# Mutating a nanobody against succinate-semialdehyde dehydrogenase

The target, succinate-semialdehyde dehydrogenase from Pseudomonadota: MTNQALQDSELFNTGYLVNGEWRKLSATFDVLNPATGEVVAKVAKAGKKEAEEAIAAAAKAFPAWRAKTAKERSTILYKWFQLIIENKAWLGRLMTTEQGKPLKEAEGEVEYAASFIQWFAEQAKRANGEIIPPANPVHEF

The starting nanobody, numbered sequentially along its chain: QVQLVESGGGLVQVGGSLRLSCVVSGSISSFYIMGWYRQAPGKRREMVADIMSNGITDYAGSVKGRFTISRDNAKKTSYLQMNNVKPEDTGVYYCRLTSSSSYWGQGTQVTVSS

The predicted pose of the binder on its target:
Amino acid sequence: MTNQALQDSELFNTGYLVNGEWRKLSATFDVLNPATGEVVAKVAKAGKKEAEEAIAAAAKAFPAWRAKTAKERSTILYKWFQLIIENKAWLGRLMTTEQGKPLKEAEGEVEYAASFIQWFAEQAKRANGEIIPPANPVHEF
Amino acid sequence: QVQLVESGGGLVQVGGSLRLSCVVSGSISSFYIMGWYRQAPGKRREMVADIMSNGITDYAGSVKGRFTISRDNAKKTSYLQMNNVKPEDTGVYYCRLTSSSSYWGQGTQVTVSS
Repeated sequence: MTNQALQDSELFNTGYLVNGEWRKLSATFDVLNPATGEVVAKVAKAGKKEAEEAIAAAAKAFPAWRAKTAKERSTILYKWFQLIIENKAWLGRLMTTEQGKPLKEAEGEVEYAASFIQWFAEQAKRANGEIIPPANPVHEF
Repeated sequence: QVQLVESGGGLVQVGGSLRLSCVVSGSISSFYIMGWYRQAPGKRREMVADIMSNGITDYAGSVKGRFTISRDNAKKTSYLQMNNVKPEDTGVYYCRLTSSSSYWGQGTQVTVSS
């Protein structure tokens, strides 16, 4: 996949994400392909102000997230997991382009990241009551 | 290596019932999502139902109250019970399994006739 083909994807974005919205900044920095030296993208150079905006947005959104049922939260997380796995090839190619690591290793990292989301989605029924420590209580049958 | 085999498709009259089965073979992790998708001619493949290994389900709005997804983890099988079928339920039904990769069956045809 060429840099242009990567940039033409609906998944490609060079802004910063706040409250579900992609925003742009005039201040940017270059992301280079380490193998070719070619600029892959100019991405927003977010700073303290943008971090404070993101934190404030997350804090504002949290009461609504907390108020959802365990089933509602689990459904959202498992759909996110499925989307990551569905797009593993594109995400792996992006990672390889930016970092230079082998494609198979990049795809493995995508799978690994997705596994955390899946695990929390699977735990939703248990989290309705108490947090049970993960020490070997499931060691038995 | 991992294979999904659908069965139970066929011709069914409007208002009737049909049960689809999907058997998973091969080695997969203990935690996976099974689902059913469908595709009518000229349309995109759409989600019908999903079921997580802990039993949590999700349904497309168009099938809620009429279709039920279930799974037997010991047999690595999912089922789609289709009740009160409508003409718009006609299409090829695909079993899906999501784990570290996304796997699809070959599809089974369901045709709802009046």

All structures and binding outcomes here were predicted, and none was measured.

## 1. S53V

S53V, in CDR2, was predicted to strengthen binding. The serine had formed a hydrogen bond with target E122, whereas valine only grazed E122 and Y78. The new contacts appeared in CDR1, where binder Y32 now lay against target F81 and Q118. A small shift in how the loops sat may therefore have outweighed the lost hydrogen bond. This mutant became the parent sequence.

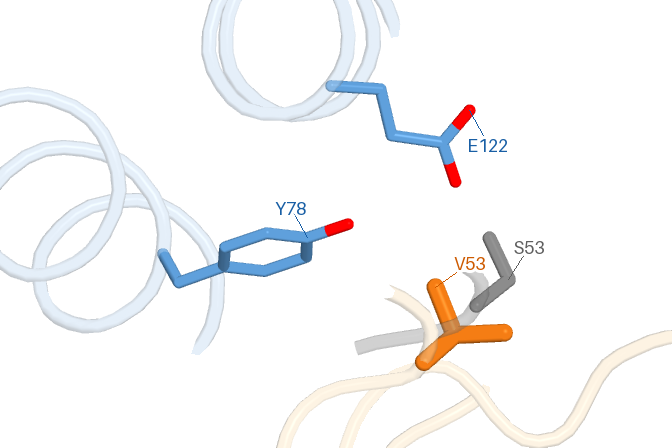
S53V beside target Y78 and E122, with the old side chain in gray, the new one in orange and target residues in blue. Throughout, dashed lines are the polar contacts of just the one model drawn; the description keeps to bonds found in a majority of the models.

## 2. Y32R

Y32R, in CDR1, was predicted to weaken binding greatly. The tyrosine had rested against target F81 and Q118, but the arginine mutant could not be placed reliably on the target, leaving no new contacts to inspect. A long, charged side chain may have been hard to accommodate beside the nonpolar ring of F81. The tyrosine stayed.

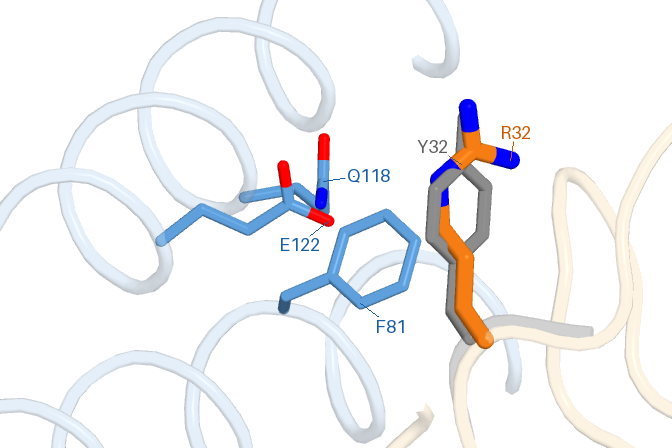
Y32R laid onto the parent's pose, with target F81, Q118 and E122.

## 3. Y32N

Y32N was expected to leave affinity about the same. Asparagine kept the contact with target F81 and gave up the one with Q118. The aromatic ring thus seemed dispensable, which suggested that arginine's problem had been its own length or charge. The parent sequence was retained.

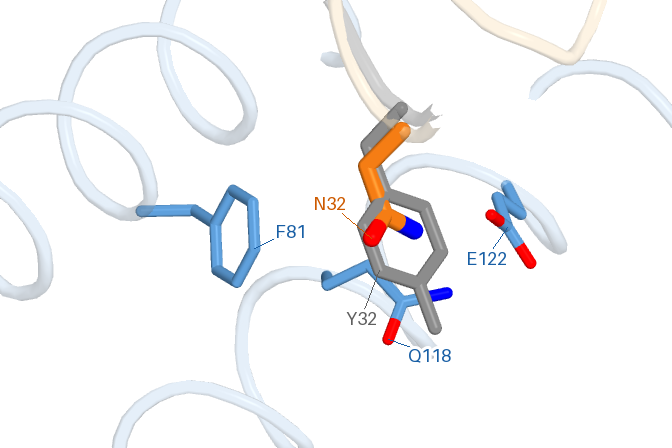
Y32N near target F81, Q118 and E122.

## 4. M52F+I56D+S102G

M52F+I56D+S102G was predicted to bind far worse. In the parent's CDR2, M52 had leaned on target T75 and Y78, and I56 on target K71, while S102 in CDR3 had only brushed target I85 and E86. The mutant had no dependable binding geometry. Aspartate might in principle have paired with K71, but it also removed a nonpolar surface for the lysine's hydrocarbon stem, and glycine could have loosened CDR3. The loss could not be assigned to any one mutation, and the set was dropped.

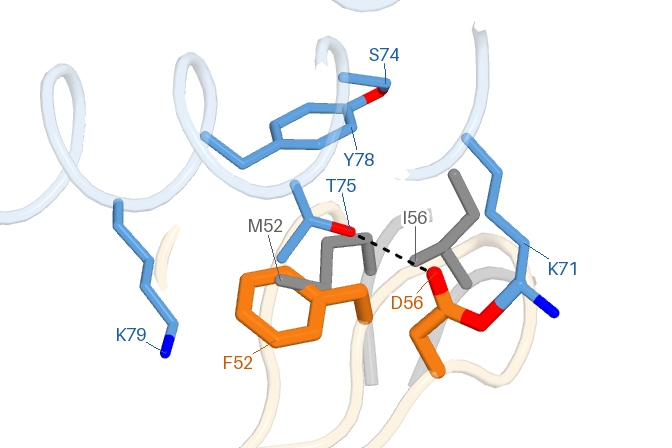
M52F and I56D with target K71, S74, T75, Y78 and K79.

## 5. M52S+I56Y

M52S+I56Y was expected to reduce affinity sharply. No trustworthy complex emerged to show what replaced the contacts of binder M52 with target T75 and Y78, or of binder I56 with target K71. Serine is short and polar, so it plausibly left the Y78 ring poorly covered, although the tyrosine's share of the effect could not be separated. Neither mutation was kept.

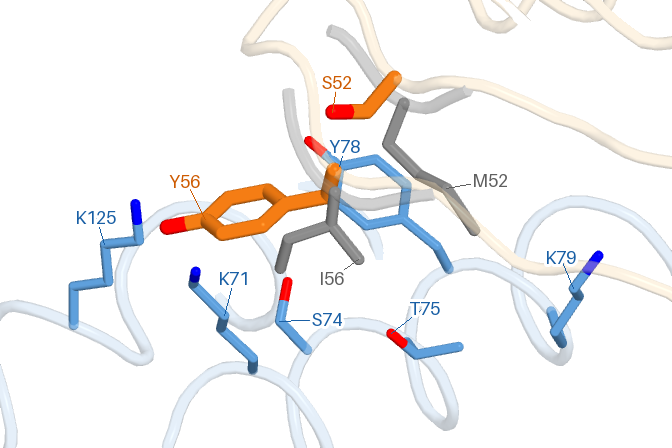
I56Y and M52S superimposed on the parent's pose, with target K71, S74, T75, Y78, K79 and K125.

## 6. Y32I+M52Y+N54M

Y32I+M52Y+N54M was predicted to be very harmful. The parent residues had all touched the target: Y32 at F81 and Q118, M52 at T75 and Y78, and N54, in CDR2, through a hydrogen bond to S74. Methionine could not reproduce that bond, and tyrosine at 52 brought a hydroxyl that would need a partner if buried. With the mutant's placement uncertain, these remained only possible causes, and the parent sequence stood.

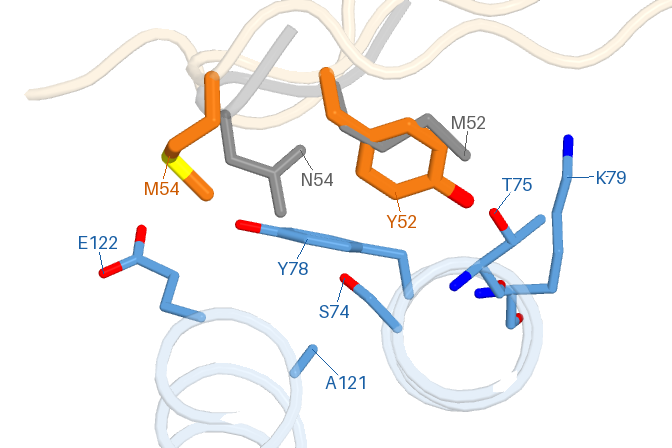
N54M and M52Y laid onto the parent's pose, with target S74, T75, Y78, K79, A121 and E122.

## 7. M52L+V53S+N54D

M52L+V53S+N54D was predicted to weaken binding substantially. Leucine still touched target Y78 but no longer reached T75, and the restored serine, like the valine before it, made only glancing contact with target E122. Aspartate exchanged the hydrogen bond to target S74 for a salt bridge with target K125. Binder Y32 also came away from target F81 and Q118.

The new salt bridge apparently did not make up for the thinner packing, perhaps because the aspartate also sat near the acidic E122. All three mutations were discarded.

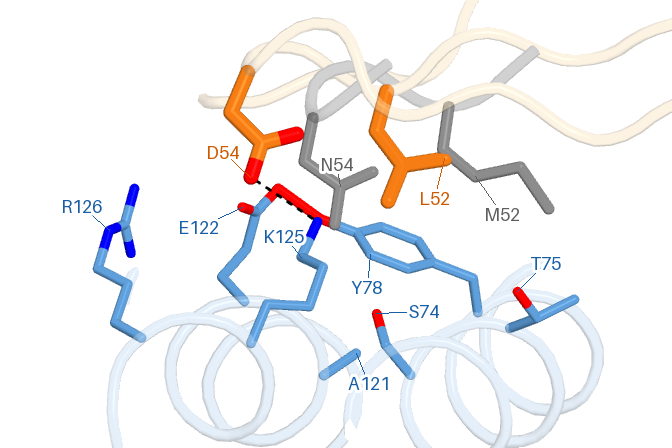
N54D and M52L among target S74, T75, Y78, A121, E122, K125 and R126.

## 8. Y32G+M52F+V53S

Y32G+M52F+V53S was expected to enhance affinity. Phenylalanine kept the contacts with target T75 and Y78 and extended to K79. Serine, where valine had scarcely made contact, formed hydrogen bonds with target Y78 and E122. Glycine gave up the tyrosine's packing and merely skimmed target Y78, F81 and Q118. Binder N54, though unchanged, gained a hydrogen bond from its backbone to target Y78, another to the backbone of target A121, and contact with E122.

Together these changes suggested that CDR2 had settled more closely against the target helices, with a flat, nonpolar ring at 52 suiting the surface around Y78. No single mutation could take the credit, since M52F and V53S had each appeared in a mutant predicted to bind far worse. This became the parent sequence.

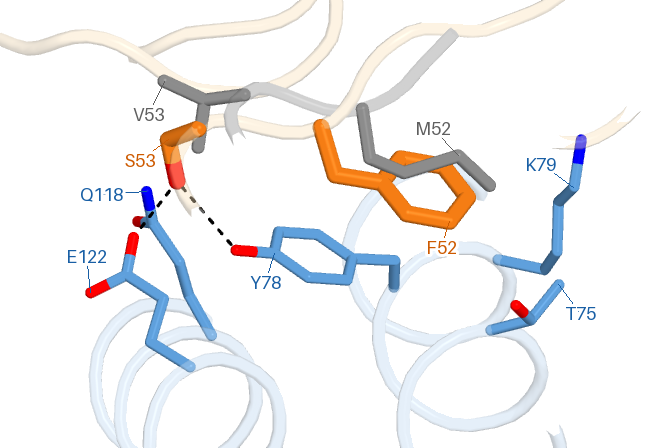
M52F and V53S with target T75, Y78, K79, Q118 and E122.

## 9. S53K

S53K was predicted to be harmless, with no clear benefit. Lysine replaced the serine's hydrogen bonds to target Y78 and E122 with packing against E122, and it formed no salt bridge despite the opposite charges. Binder F52 lost its contact with target K79, and binder R96 its hydrogen bond to target Q82. The contacts did not explain why these losses cost so little. Serine was retained.

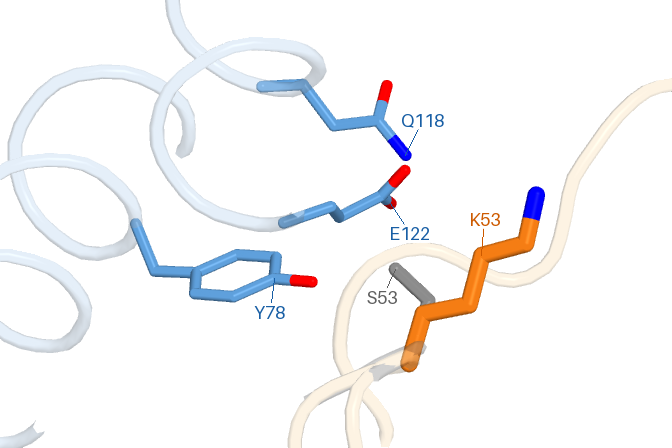
S53K beside target Y78, Q118 and E122.

## 10. F31L+I33N+F52W

A large drop in affinity was predicted for F31L+I33N+F52W. In CDR1, F31 had only grazed target Q118, but I33 had nestled against target Y78, F81 and Q82. Binder F52 had covered target T75, Y78 and K79. The mutant's position on the target was unresolved. Asparagine probably suited the aromatic patch less well than isoleucine, and tryptophan may have crowded the space at 52, but neither was tested alone. The parent sequence was unchanged.

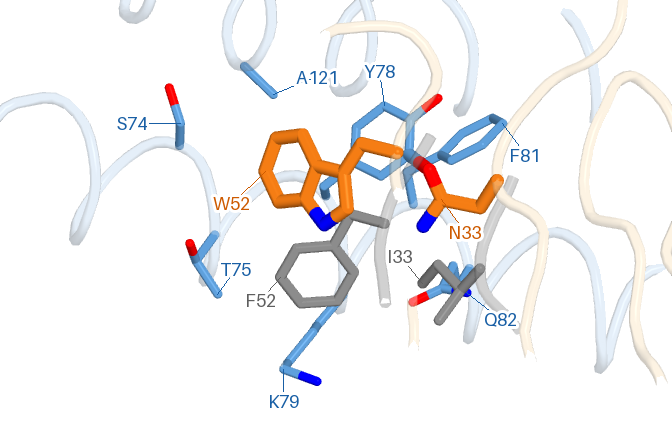
F52W and I33N with target S74, T75, Y78, K79, F81, Q82 and A121.

## 11. F31G+I33F+N54L

F31G+I33F+N54L was predicted to bind much worse, and it yielded no credible complex. Binder N54 had by now become a hub, with hydrogen bonds to target S74 and the A121 backbone, bonds from its own backbone to Y78 and K125, and packing against Y78, E122 and K125. Leucine is similar in size but has no side-chain hydrogen-bonding groups. Phenylalanine may also have been too bulky for the place of I33 against target Y78, F81 and Q82, while glycine removed a ring that had little contact with the target but could have supported CDR1. None of these mutations was carried forward.

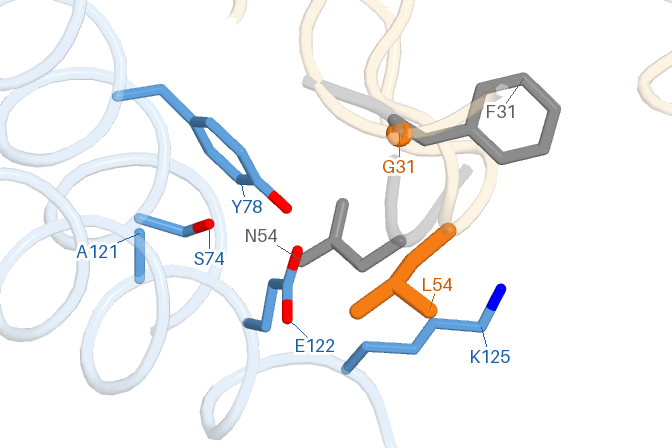
N54L and F31G placed on the parent's pose, with target S74, Y78, A121, E122 and K125.

## 12. S100N

S100N, in CDR3, was predicted to make little difference to binding. Asparagine preserved the backbone hydrogen bond to target K88 but lost the serine's contact with target E111, and binder F52 slipped away from target K79. A bond made by the main chain can survive a change of side chain, which probably accounted for the tolerance. The parent kept its serine.

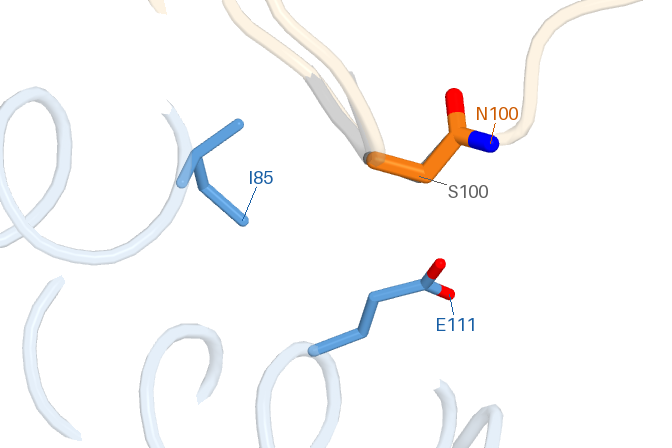
S100N near target I85 and E111.

## 13. S102F

S102F was expected to reduce affinity severely. The serine had made only slight contact with target I85 and E86, so its interactions did not explain why the mutant lacked a well-defined binding mode. The large ring may have disturbed the conformation of CDR3 or the neighbouring salt bridge between binder R96 and target E86. The mutation was set aside.

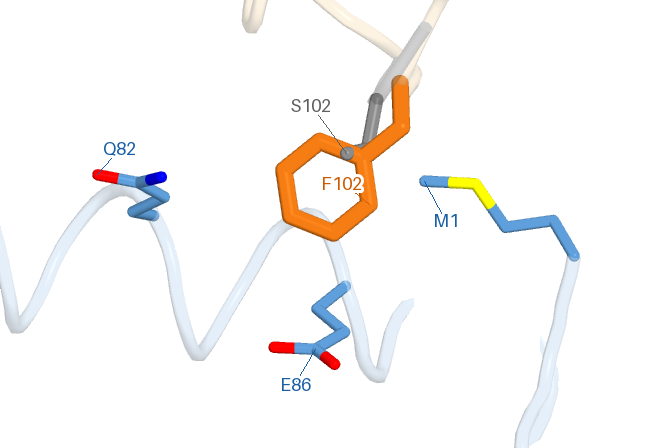
S102F with target M1, Q82 and E86.

## 14. I56W+S101G

I56W+S101G was predicted to be helpful. Isoleucine had touched only target K71, whereas tryptophan spread across A70, K71, S74, A124 and K125, and the backbone of binder T57 gained a hydrogen bond to K71. In CDR3, glycine gave up the serine's hydrogen bond to target K88 and barely reached I85 and K88.

A broad indole ring is well suited to a surface of alanine methyl groups and lysine stems, so the contacts pointed to tryptophan as the likelier contributor, though no mutant isolated it. Both mutations entered the parent sequence.

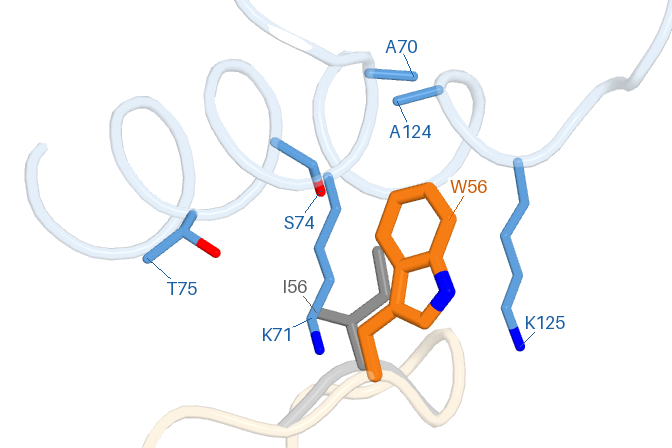
I56W against target A70, K71, S74, T75, A124 and K125.

## 15. S102K

S102K was predicted to weaken binding drastically. The serine had lain at the fringe of target I85 and E86, and although lysine might have paired with the glutamate, the mutant found no convincing position on the target. The sparse contacts again offered no explanation. Since replacing S102 with either phenylalanine or lysine had been so costly, and the mutant containing glycine there had also fared badly, the serine may have helped to shape CDR3. It was kept.

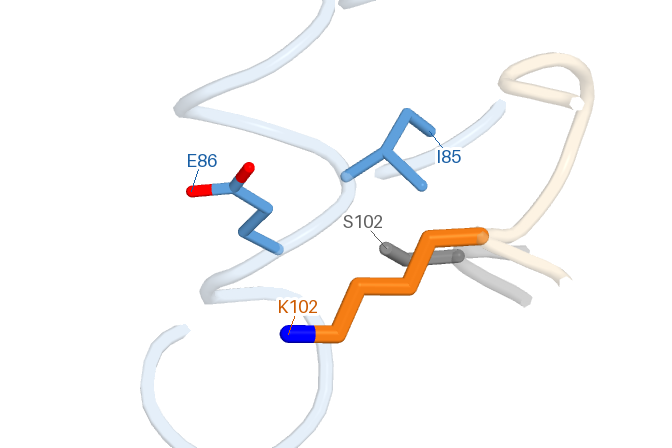
S102K beside target I85 and E86.

## What this target wants from a binder

The best design was mutant 14, which differed from the start by Y32G+M52F+I56W+S101G: QVQLVESGGGLVQVGGSLRLSCVVSGSISSFGIMGWYRQAPGKRREMVADIFSNGWTDYAGSVKGRFTISRDNAKKTSYLQMNNVKPEDTGVYYCRLTSSGSYWGQGTQVTVSS

It was predicted to bind far better than the starting nanobody, and its interface was modelled with confidence.

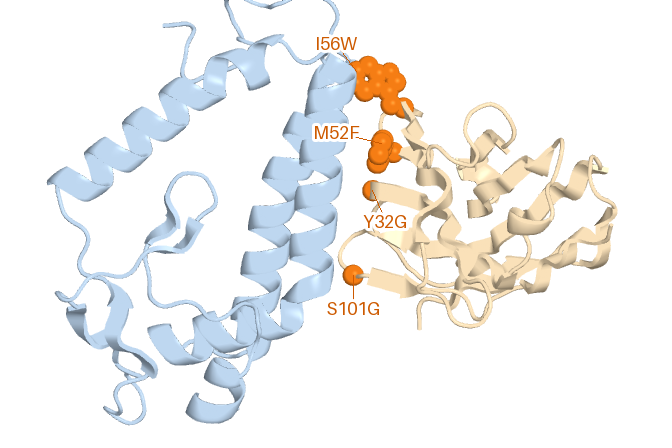
The whole final complex, with the target in pale blue, the binder in pale orange and the side chains that differ from the start as orange spheres.

The predictions favored nonpolar cover around target Y78 and F81. Binder I33 supplied a medium-sized aliphatic side chain against Y78, F81 and Q82, and binder F52 a ring against T75 and Y78. Binder W56 added a broad aromatic face over target A70, K71, S74, A124 and K125. Between them, the models favored a small, neutral, polar N54, bonded to target Y78, A121 and K125, with binder S53 hydrogen bonding to target Y78 and E122.

Other anchors were never mutated, so their importance was inferred from contacts alone. The acidic binder residues D50 and D58 paired with target K79, and the basic R96 with target E86. Binder T98 lay against target F81, Q82 and I85 and formed a hydrogen bond with Q82. The binder's backbone also held target K71 at T57 and target K88 at S100.

Binder positions 53 and 100 tolerated the substitutions made singly, and position 32 accepted asparagine or, in combination, glycine. The predictions argued most directly against arginine at 32 and against phenylalanine or lysine at 102, even though S102 hardly touched the target. They also favored leaving I33 and N54 alone and avoiding serine, leucine, tyrosine or tryptophan at 52, although that evidence came only from combined mutations.